User: The target is a lipoyl-binding domain-containing protein from Bacillota bacterium, and the binder is a 75-residue minibinder.
Target sequence: MKIKPRFVELKVPLLTGDETLMTVGEWLVTVGDPVEIDQDLVELIFDDETFRLPSPLDGVLVAIETETGLMVEPGQVLAILEMY
Starting binder sequence: MEEIIKELEKELEKNKGKGFKNPKDQLIYVLIKLKLKLYEYLKEFENGKMSSKQFIVIIEVFVDGGEQLYNQIMQ
The structures and the effects of every change discussed here are computed from modelled interfaces, not measured by experiment. The first step makes I58F and V61I together, both on the binder's helix 3. How does the pair do?

Expert: It ranks worse than the starting design, which stays the parent. In the parent, I58 packs against the target's P54, and V61 against its L53 and P54. F58 adds contact with the target's R52, while I61 reaches L10, P13 and P56 as well. Elsewhere, the binder's L34 loses P56 and V57 loses F46. More contact at the changed positions doesn't bring a better ranking; the larger side chains may disturb packing nearby.

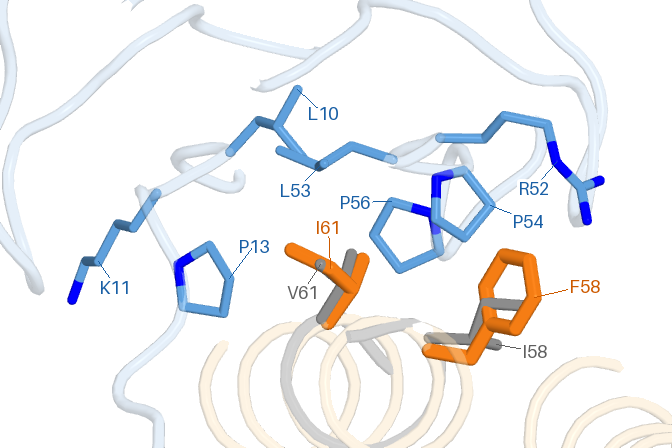
The changes I58F and V61I near target residues L10, P13, R52, L53, P54 and P56, with old side chains in gray, new ones in orange and the target's residues in blue. Throughout, dashed lines are the polar contacts of just the one model drawn; some don't hold up in repeat predictions, and the text doesn't count them.

User: Next come K37H on helix 2 and K53P near the start of helix 3. What happens?

Expert: The two together rank about the same as the parent, so neither is carried forward. K37 packs on the target's I37 and D38 and forms a salt bridge, a pairing of opposite charges, with D38. H37 keeps the packing and makes a hydrogen bond to D38 instead. P53 gives up K53's salt bridge with the target's D47 but still touches F51. Perhaps the contacts that remain are enough to offset the lost charge pairs.

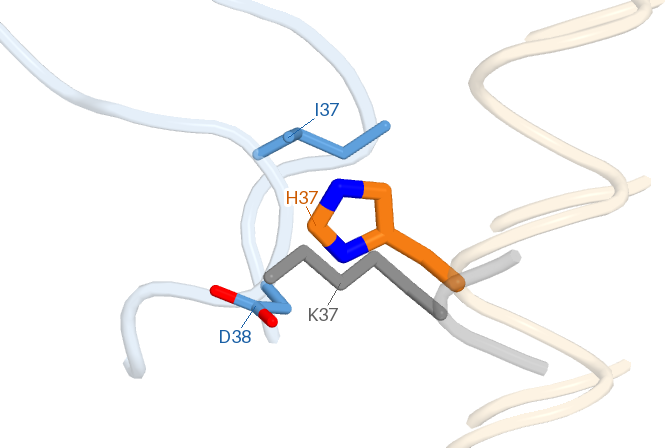
The change K37H beside target residues I37 and D38.

User: Now Q68N and L69Y, neighbours late in helix 3. Does the parent change?

Expert: No, this pair is inferior by the score. Q68 packs on the target's V8 and E9, and its side chain hydrogen-bonds to the backbone of E9. The shorter N68 keeps only the V8 contact. L69 sits against the target's V8, L57 and M83, whereas Y69 holds on to M83 alone. A likely reason is that both positions lose contacts at once, though the pair can't show which loss matters more.

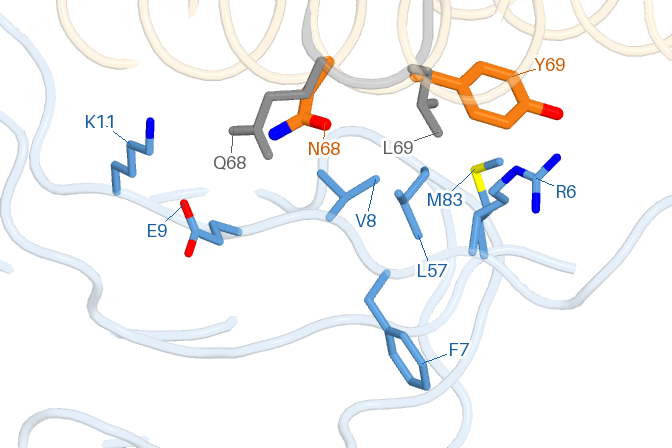
The changes Q68N and L69Y near target residues V8, E9, L57 and M83.

User: The next step shortens two side chains: V30A on helix 2 and M50A in the loop before helix 3. How does that rank?

Expert: Worse, and the parent stays as it was. V30 makes only marginal contact with the target's I37, P56 and M83, and A30 packs on M83 alone. M50 grazes R52, and A50 has no steady contact. The binder's L69 also loses L57 and M83, although L27 gains R6 and M83. Less nonpolar surface at the two positions may explain the prediction.

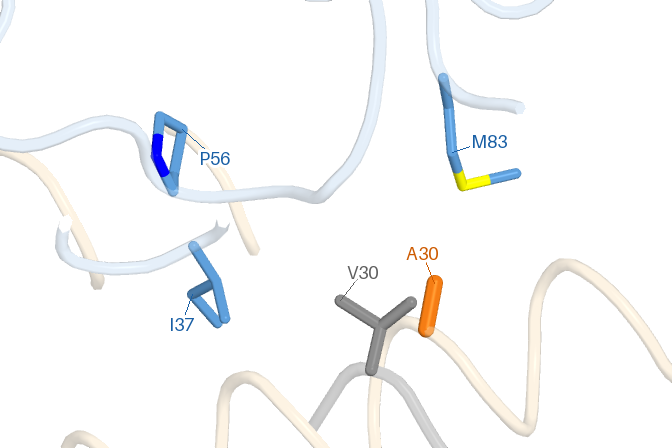
The change V30A near target residues I37, P56 and M83.

User: Position 30 comes up again, with V30I alongside Y41H, both on helix 2. What is the effect?

Expert: The double change is expected to be a stronger binder, and it becomes the new parent. I30 now packs firmly on the target's I37, where V30 had only slight contact. Y41 packs on the target's D38 and hydrogen-bonds to its backbone; H41 keeps the packing and bonds to the D38 side chain. The extra nonpolar bulk at 30 suits I37, but the two changes came together, so neither can claim the gain.

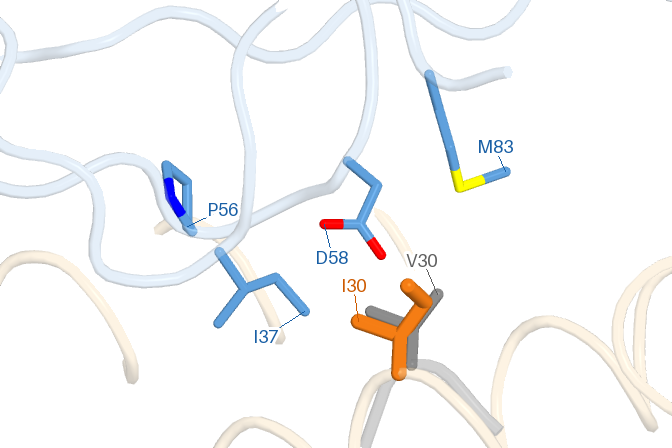
The change V30I near target residues I37, P56, D58 and M83.

User: On that parent, K37S on helix 2 is paired with G65S on helix 3. Better or worse?

Expert: Worse; both changes are dropped. K37 packs on the target's D38, and S37 replaces that with a hydrogen bond. S65 packs on P56, which G65 barely reaches. Around them, the binder's F62 loses D38 and V61 loses P54, while K53 gains a salt bridge with E49. One plausible factor is that serine removes a positive charge beside the acidic D38.

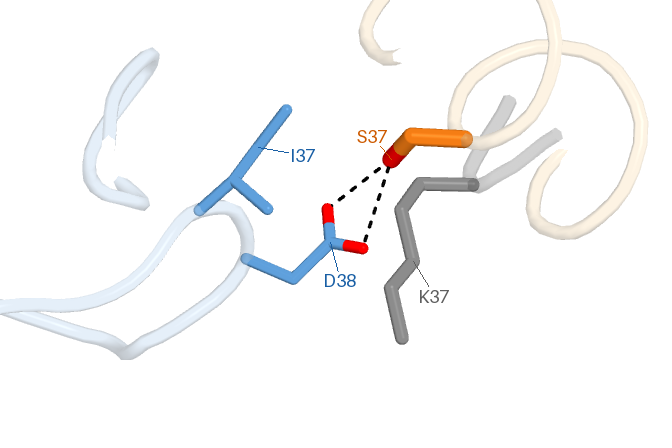
The change K37S beside target residues I37 and D38.

User: What about K33R on helix 2 with I56L on helix 3?

Expert: There is no real difference in the ranking, and the parent is kept. K33 packs on the target's I37 and forms a salt bridge with D58, and R33 does both too. I56 and L56 each make only slight contact with L15. Both swaps preserve the character of the side chain, positive in one case and nonpolar in the other, which fits the even result.

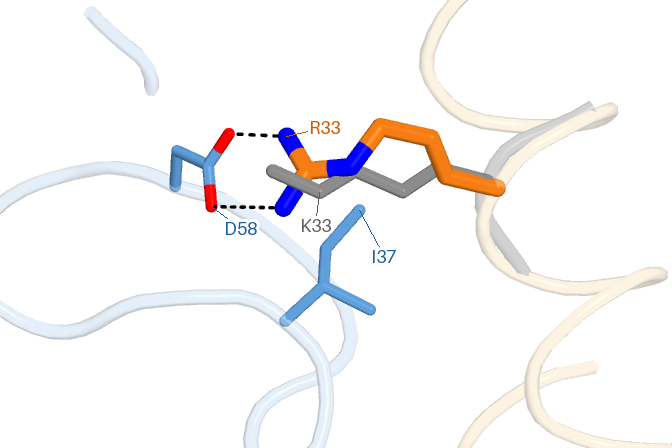
The change K33R beside target residues I37 and D58.

User: K37H returns, this time with H41R, one helical turn further along helix 2. Does it move the ranking?

Expert: Hardly: the result is level with the parent, which remains in place. H37 packs on the target's I37 and D38 and hydrogen-bonds to D38. R41 trades H41's hydrogen bond for salt bridges with D38 and D40. Those added charge pairs look favorable on paper, yet the contacts don't explain why they bring no predicted gain.

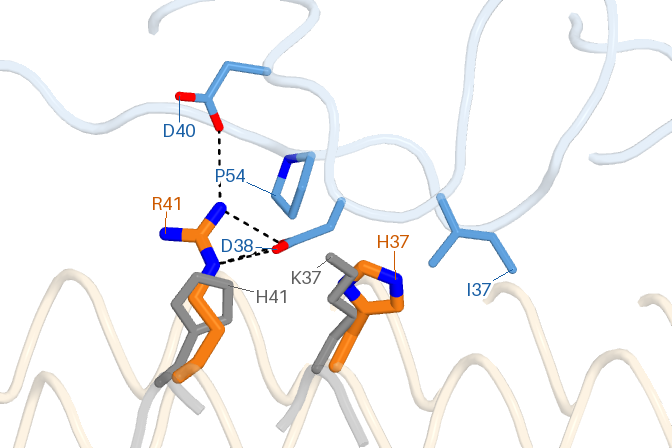
The changes K37H and H41R near target residues I37, D38 and D40.

User: The next step combines P23D, near the start of helix 2, with I56K on helix 3. How does it fare?

Expert: This one ranks better, so D23 and K56 join I30 and H41 in the new parent. P23 barely touches the target's R6, while D23 forms salt bridges with both K2 and R6. I56 only grazes L15; K56 packs on it and hydrogen-bonds to its backbone. An acid facing two basic residues is a sound charge match, but K56 also gains contacts, so the credit stays shared.

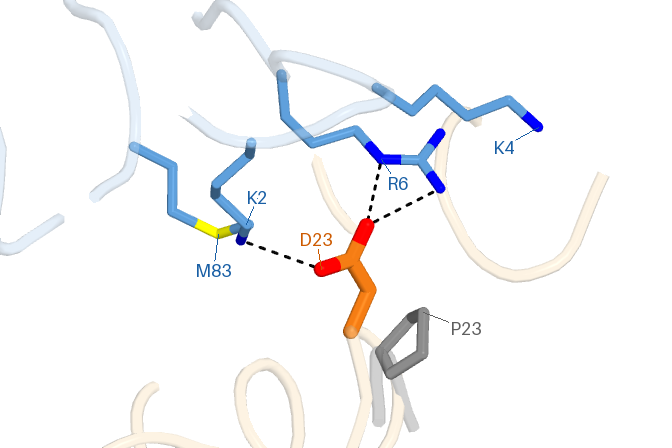
The change P23D near target residues K2, K4, R6 and M83.

User: With that parent, try Q26R on helix 2 and V57I on helix 3. What is the outcome?

Expert: The pair is predicted to be a weaker binder and isn't kept. Q26 hydrogen-bonds to the target's K2 and to the backbone of Y84, and packs on M83. R26 gains backbone hydrogen bonds at K4 and M83 but loses the one to K2, and D23's salt bridge with K2 goes too. I57 keeps V57's contacts with P13, L15, F51 and L53 and adds F46. A new positive charge near the target's basic residues may be part of the problem.

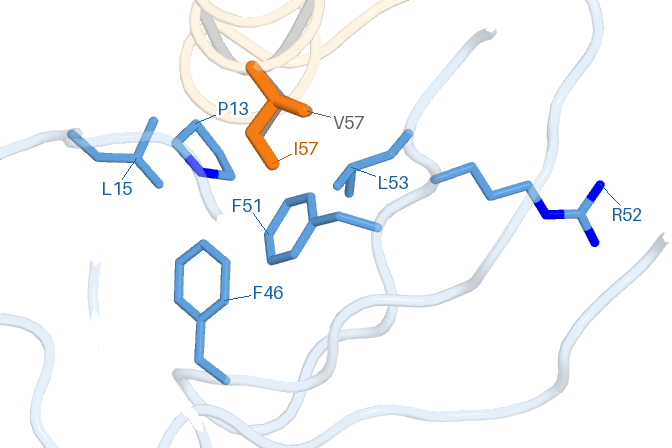
The change V57I near target residues P13, L15, F46, F51 and L53.

User: And H41L on helix 2 together with L69F on helix 3?

Expert: It ranks far worse, and the parent stands. H41 packs on and hydrogen-bonds to the target's D38, while L41 has no steady contact. L69 touches V8, L57 and M83, but F69 keeps only M83. The binder's I30 also loses its packing on I37. Leucine can't hydrogen-bond to a charged aspartate, a probable contributor, though the loss at 69 can't be separated from it.

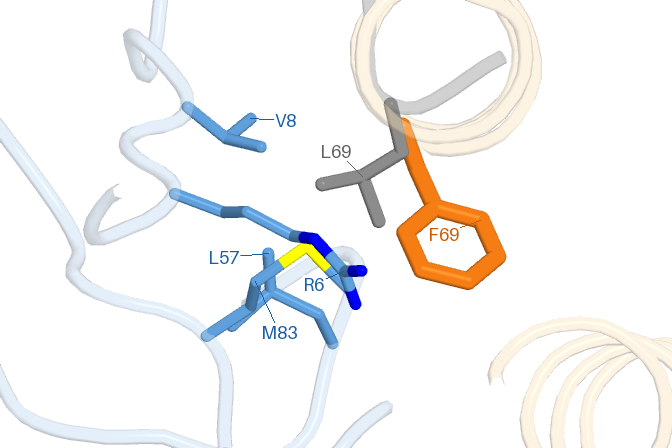
The change L69F near target residues V8, L57 and M83.

User: Two nonpolar residues become polar in the next step: L34Q on helix 2 and I58T on helix 3. Does that hurt?

Expert: It is expected neither to help nor to hurt by much, so the parent stays. L34 packs on the target's I37 and P56; Q34 instead hydrogen-bonds to the backbone of P56. T58 still packs on P54, as I58 does. The new hydrogen bond may make up for the lost packing at 34.

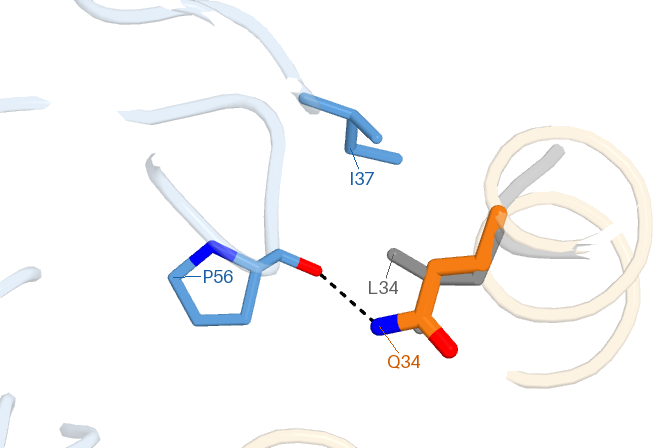
The change L34Q beside target residues I37 and P56.

User: Now two acids lose their charge, E40Q on helix 2 and E60Q on helix 3. Any effect?

Expert: The ranking is about equal, and the parent doesn't change. Neither E40 nor Q40 has steady contact with the target. E60 packs on P13, while Q60 adds L14 and a hydrogen bond to its backbone. Against that, the binder's K56 loses its packing on L15, which could cancel the local gain.

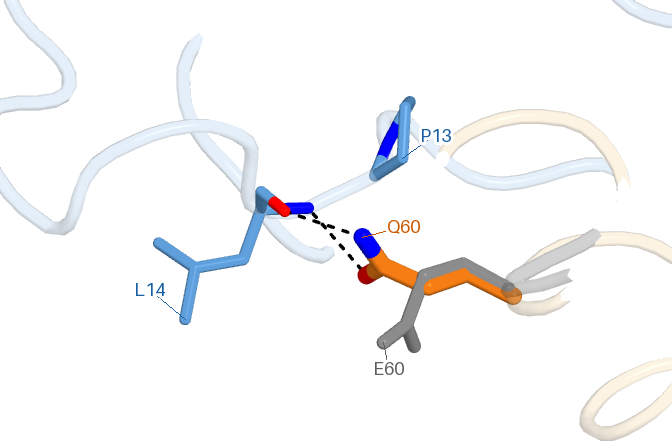
The change E60Q beside target residues P13 and L14.

User: What if E60Q is joined by L34Q instead?

Expert: Again the score barely separates it from the parent, which is retained. Q34 swaps packing on the target's I37 and P56 for a hydrogen bond to the P56 backbone, and Q60 again gains L14. This time K56 loses both its packing on L15 and its hydrogen bond there. Gains in one place seem to be balanced by losses in another.

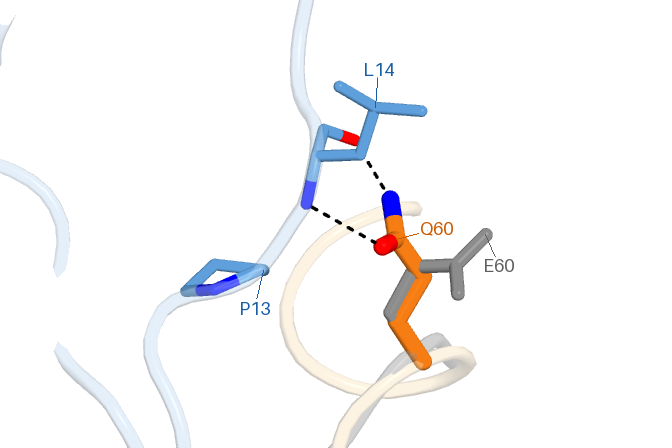
The change E60Q beside target residues P13 and L14, here made together with L34Q.

User: Next are Y29T and K33Q, both on helix 2. Where does this pair land?

Expert: Below the parent: it is expected to hurt binding. Y29 barely meets the target's D58, and T29 has no steady contact. Q33 still packs on I37 but loses K33's salt bridge with D58. Further away, D23 and Q26 both lose their links to K2. Since glutamine is uncharged, the missing charge pair with D58 is a reasonable suspect.

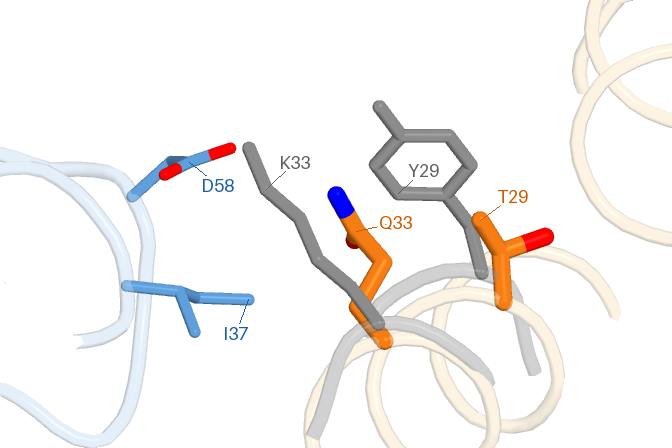
The changes Y29T and K33Q near target residues I37 and D58.

User: Y29F and L34A, also on helix 2, come next. Are they tolerated?

Expert: Not by the predictions; the pair ranks worse and is set aside. F29 loses the slight contact Y29 has with the target's D58. L34 packs on I37 and P56, but A34 only brushes I37. The small alanine offers neither leucine's bulk nor the hydrogen bond Q34 could make, which may account for some of the drop.

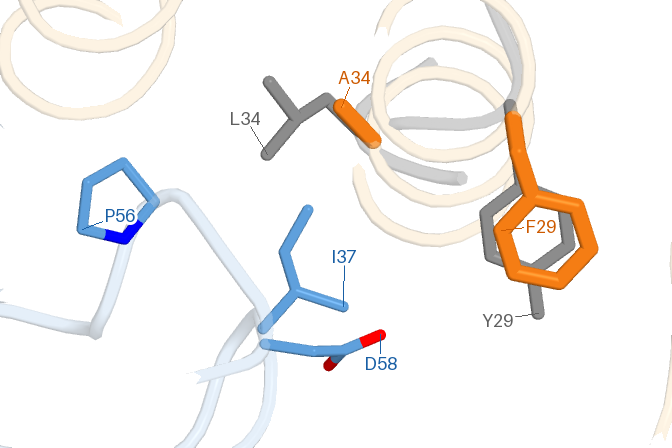
The changes Y29F and L34A near target residues I37, P56 and D58.

User: V57I is tried again, now with Q72N near the end of helix 3. What does this do?

Expert: It is inferior by the score, and the parent is unchanged. I57 again adds the target's F46 to V57's contacts. Q72 hydrogen-bonds to the backbone of F7 through its side chain and to R6 through its own backbone; N72 keeps only the first. I73 also loses its packing on R6. The lost contacts around R6 may outweigh the one gained at F46.

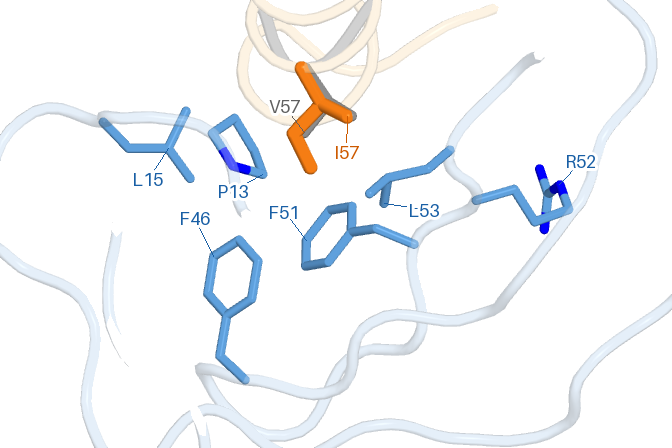
The change V57I near target residues P13, L15, F46, F51 and L53, here made together with Q72N.

User: Which design is best overall?

Expert: The best is the parent carrying V30I, Y41H, P23D and I56K, which is predicted to bind more strongly than the starting design.
Best binder sequence: MEEIIKELEKELEKNKGKGFKNDKDQLIYILIKLKLKLYEHLKEFENGKMSSKQFKVIIEVFVDGGEQLYNQIMQ

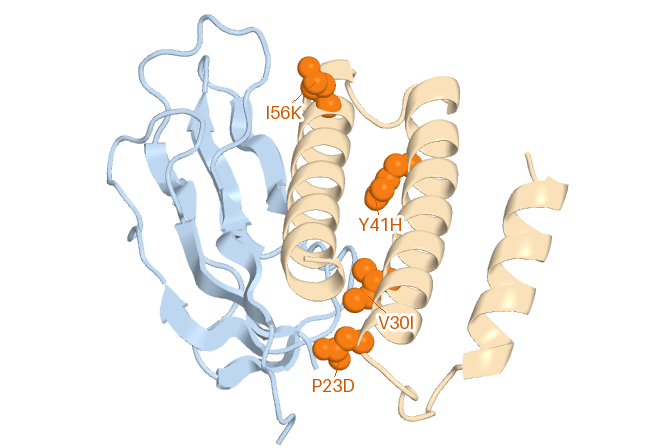
The whole modelled complex, with the target in pale blue, the binder in pale orange and the side chains that differ from the start as orange spheres.

User: So what does this target want from a binder?

Expert: The predictions favor matching three kinds of surface, with the caution that every change was tested in a pair.

First, match charge. The target's K2 and R6 suit an acid at 23. Its D58 suits a positive residue at 33, where lysine and arginine rank alike and glutamine appears in a worse pair. Near D38, position 41 favors a side chain that can hydrogen-bond or carry positive charge: histidine and arginine do well, and leucine belongs to the worst drop. At 37, lysine or histidine looks safer than serine.

Second, fill the nonpolar surface without assuming that bigger is better. Isoleucine at 30 looks preferable to alanine. Leucine at 69 suits V8, L57 and M83, and both aromatic replacements sit in worse pairs. Valine is the safer choice at 57 and 61. Position 34 accepts leucine or glutamine, but alanine looks poor.

Third, keep the polar contacts to the target's backbone. Glutamine at 26, 68 and 72 makes them, and the replacements tried there all fall in worse pairs. Lysine at 56 adds another at L15, while 60 tolerates either glutamate or glutamine.

Avoid, then, a positive charge at 26, a nonpolar residue facing D38 from position 41, and judging a change by its count of new contacts alone.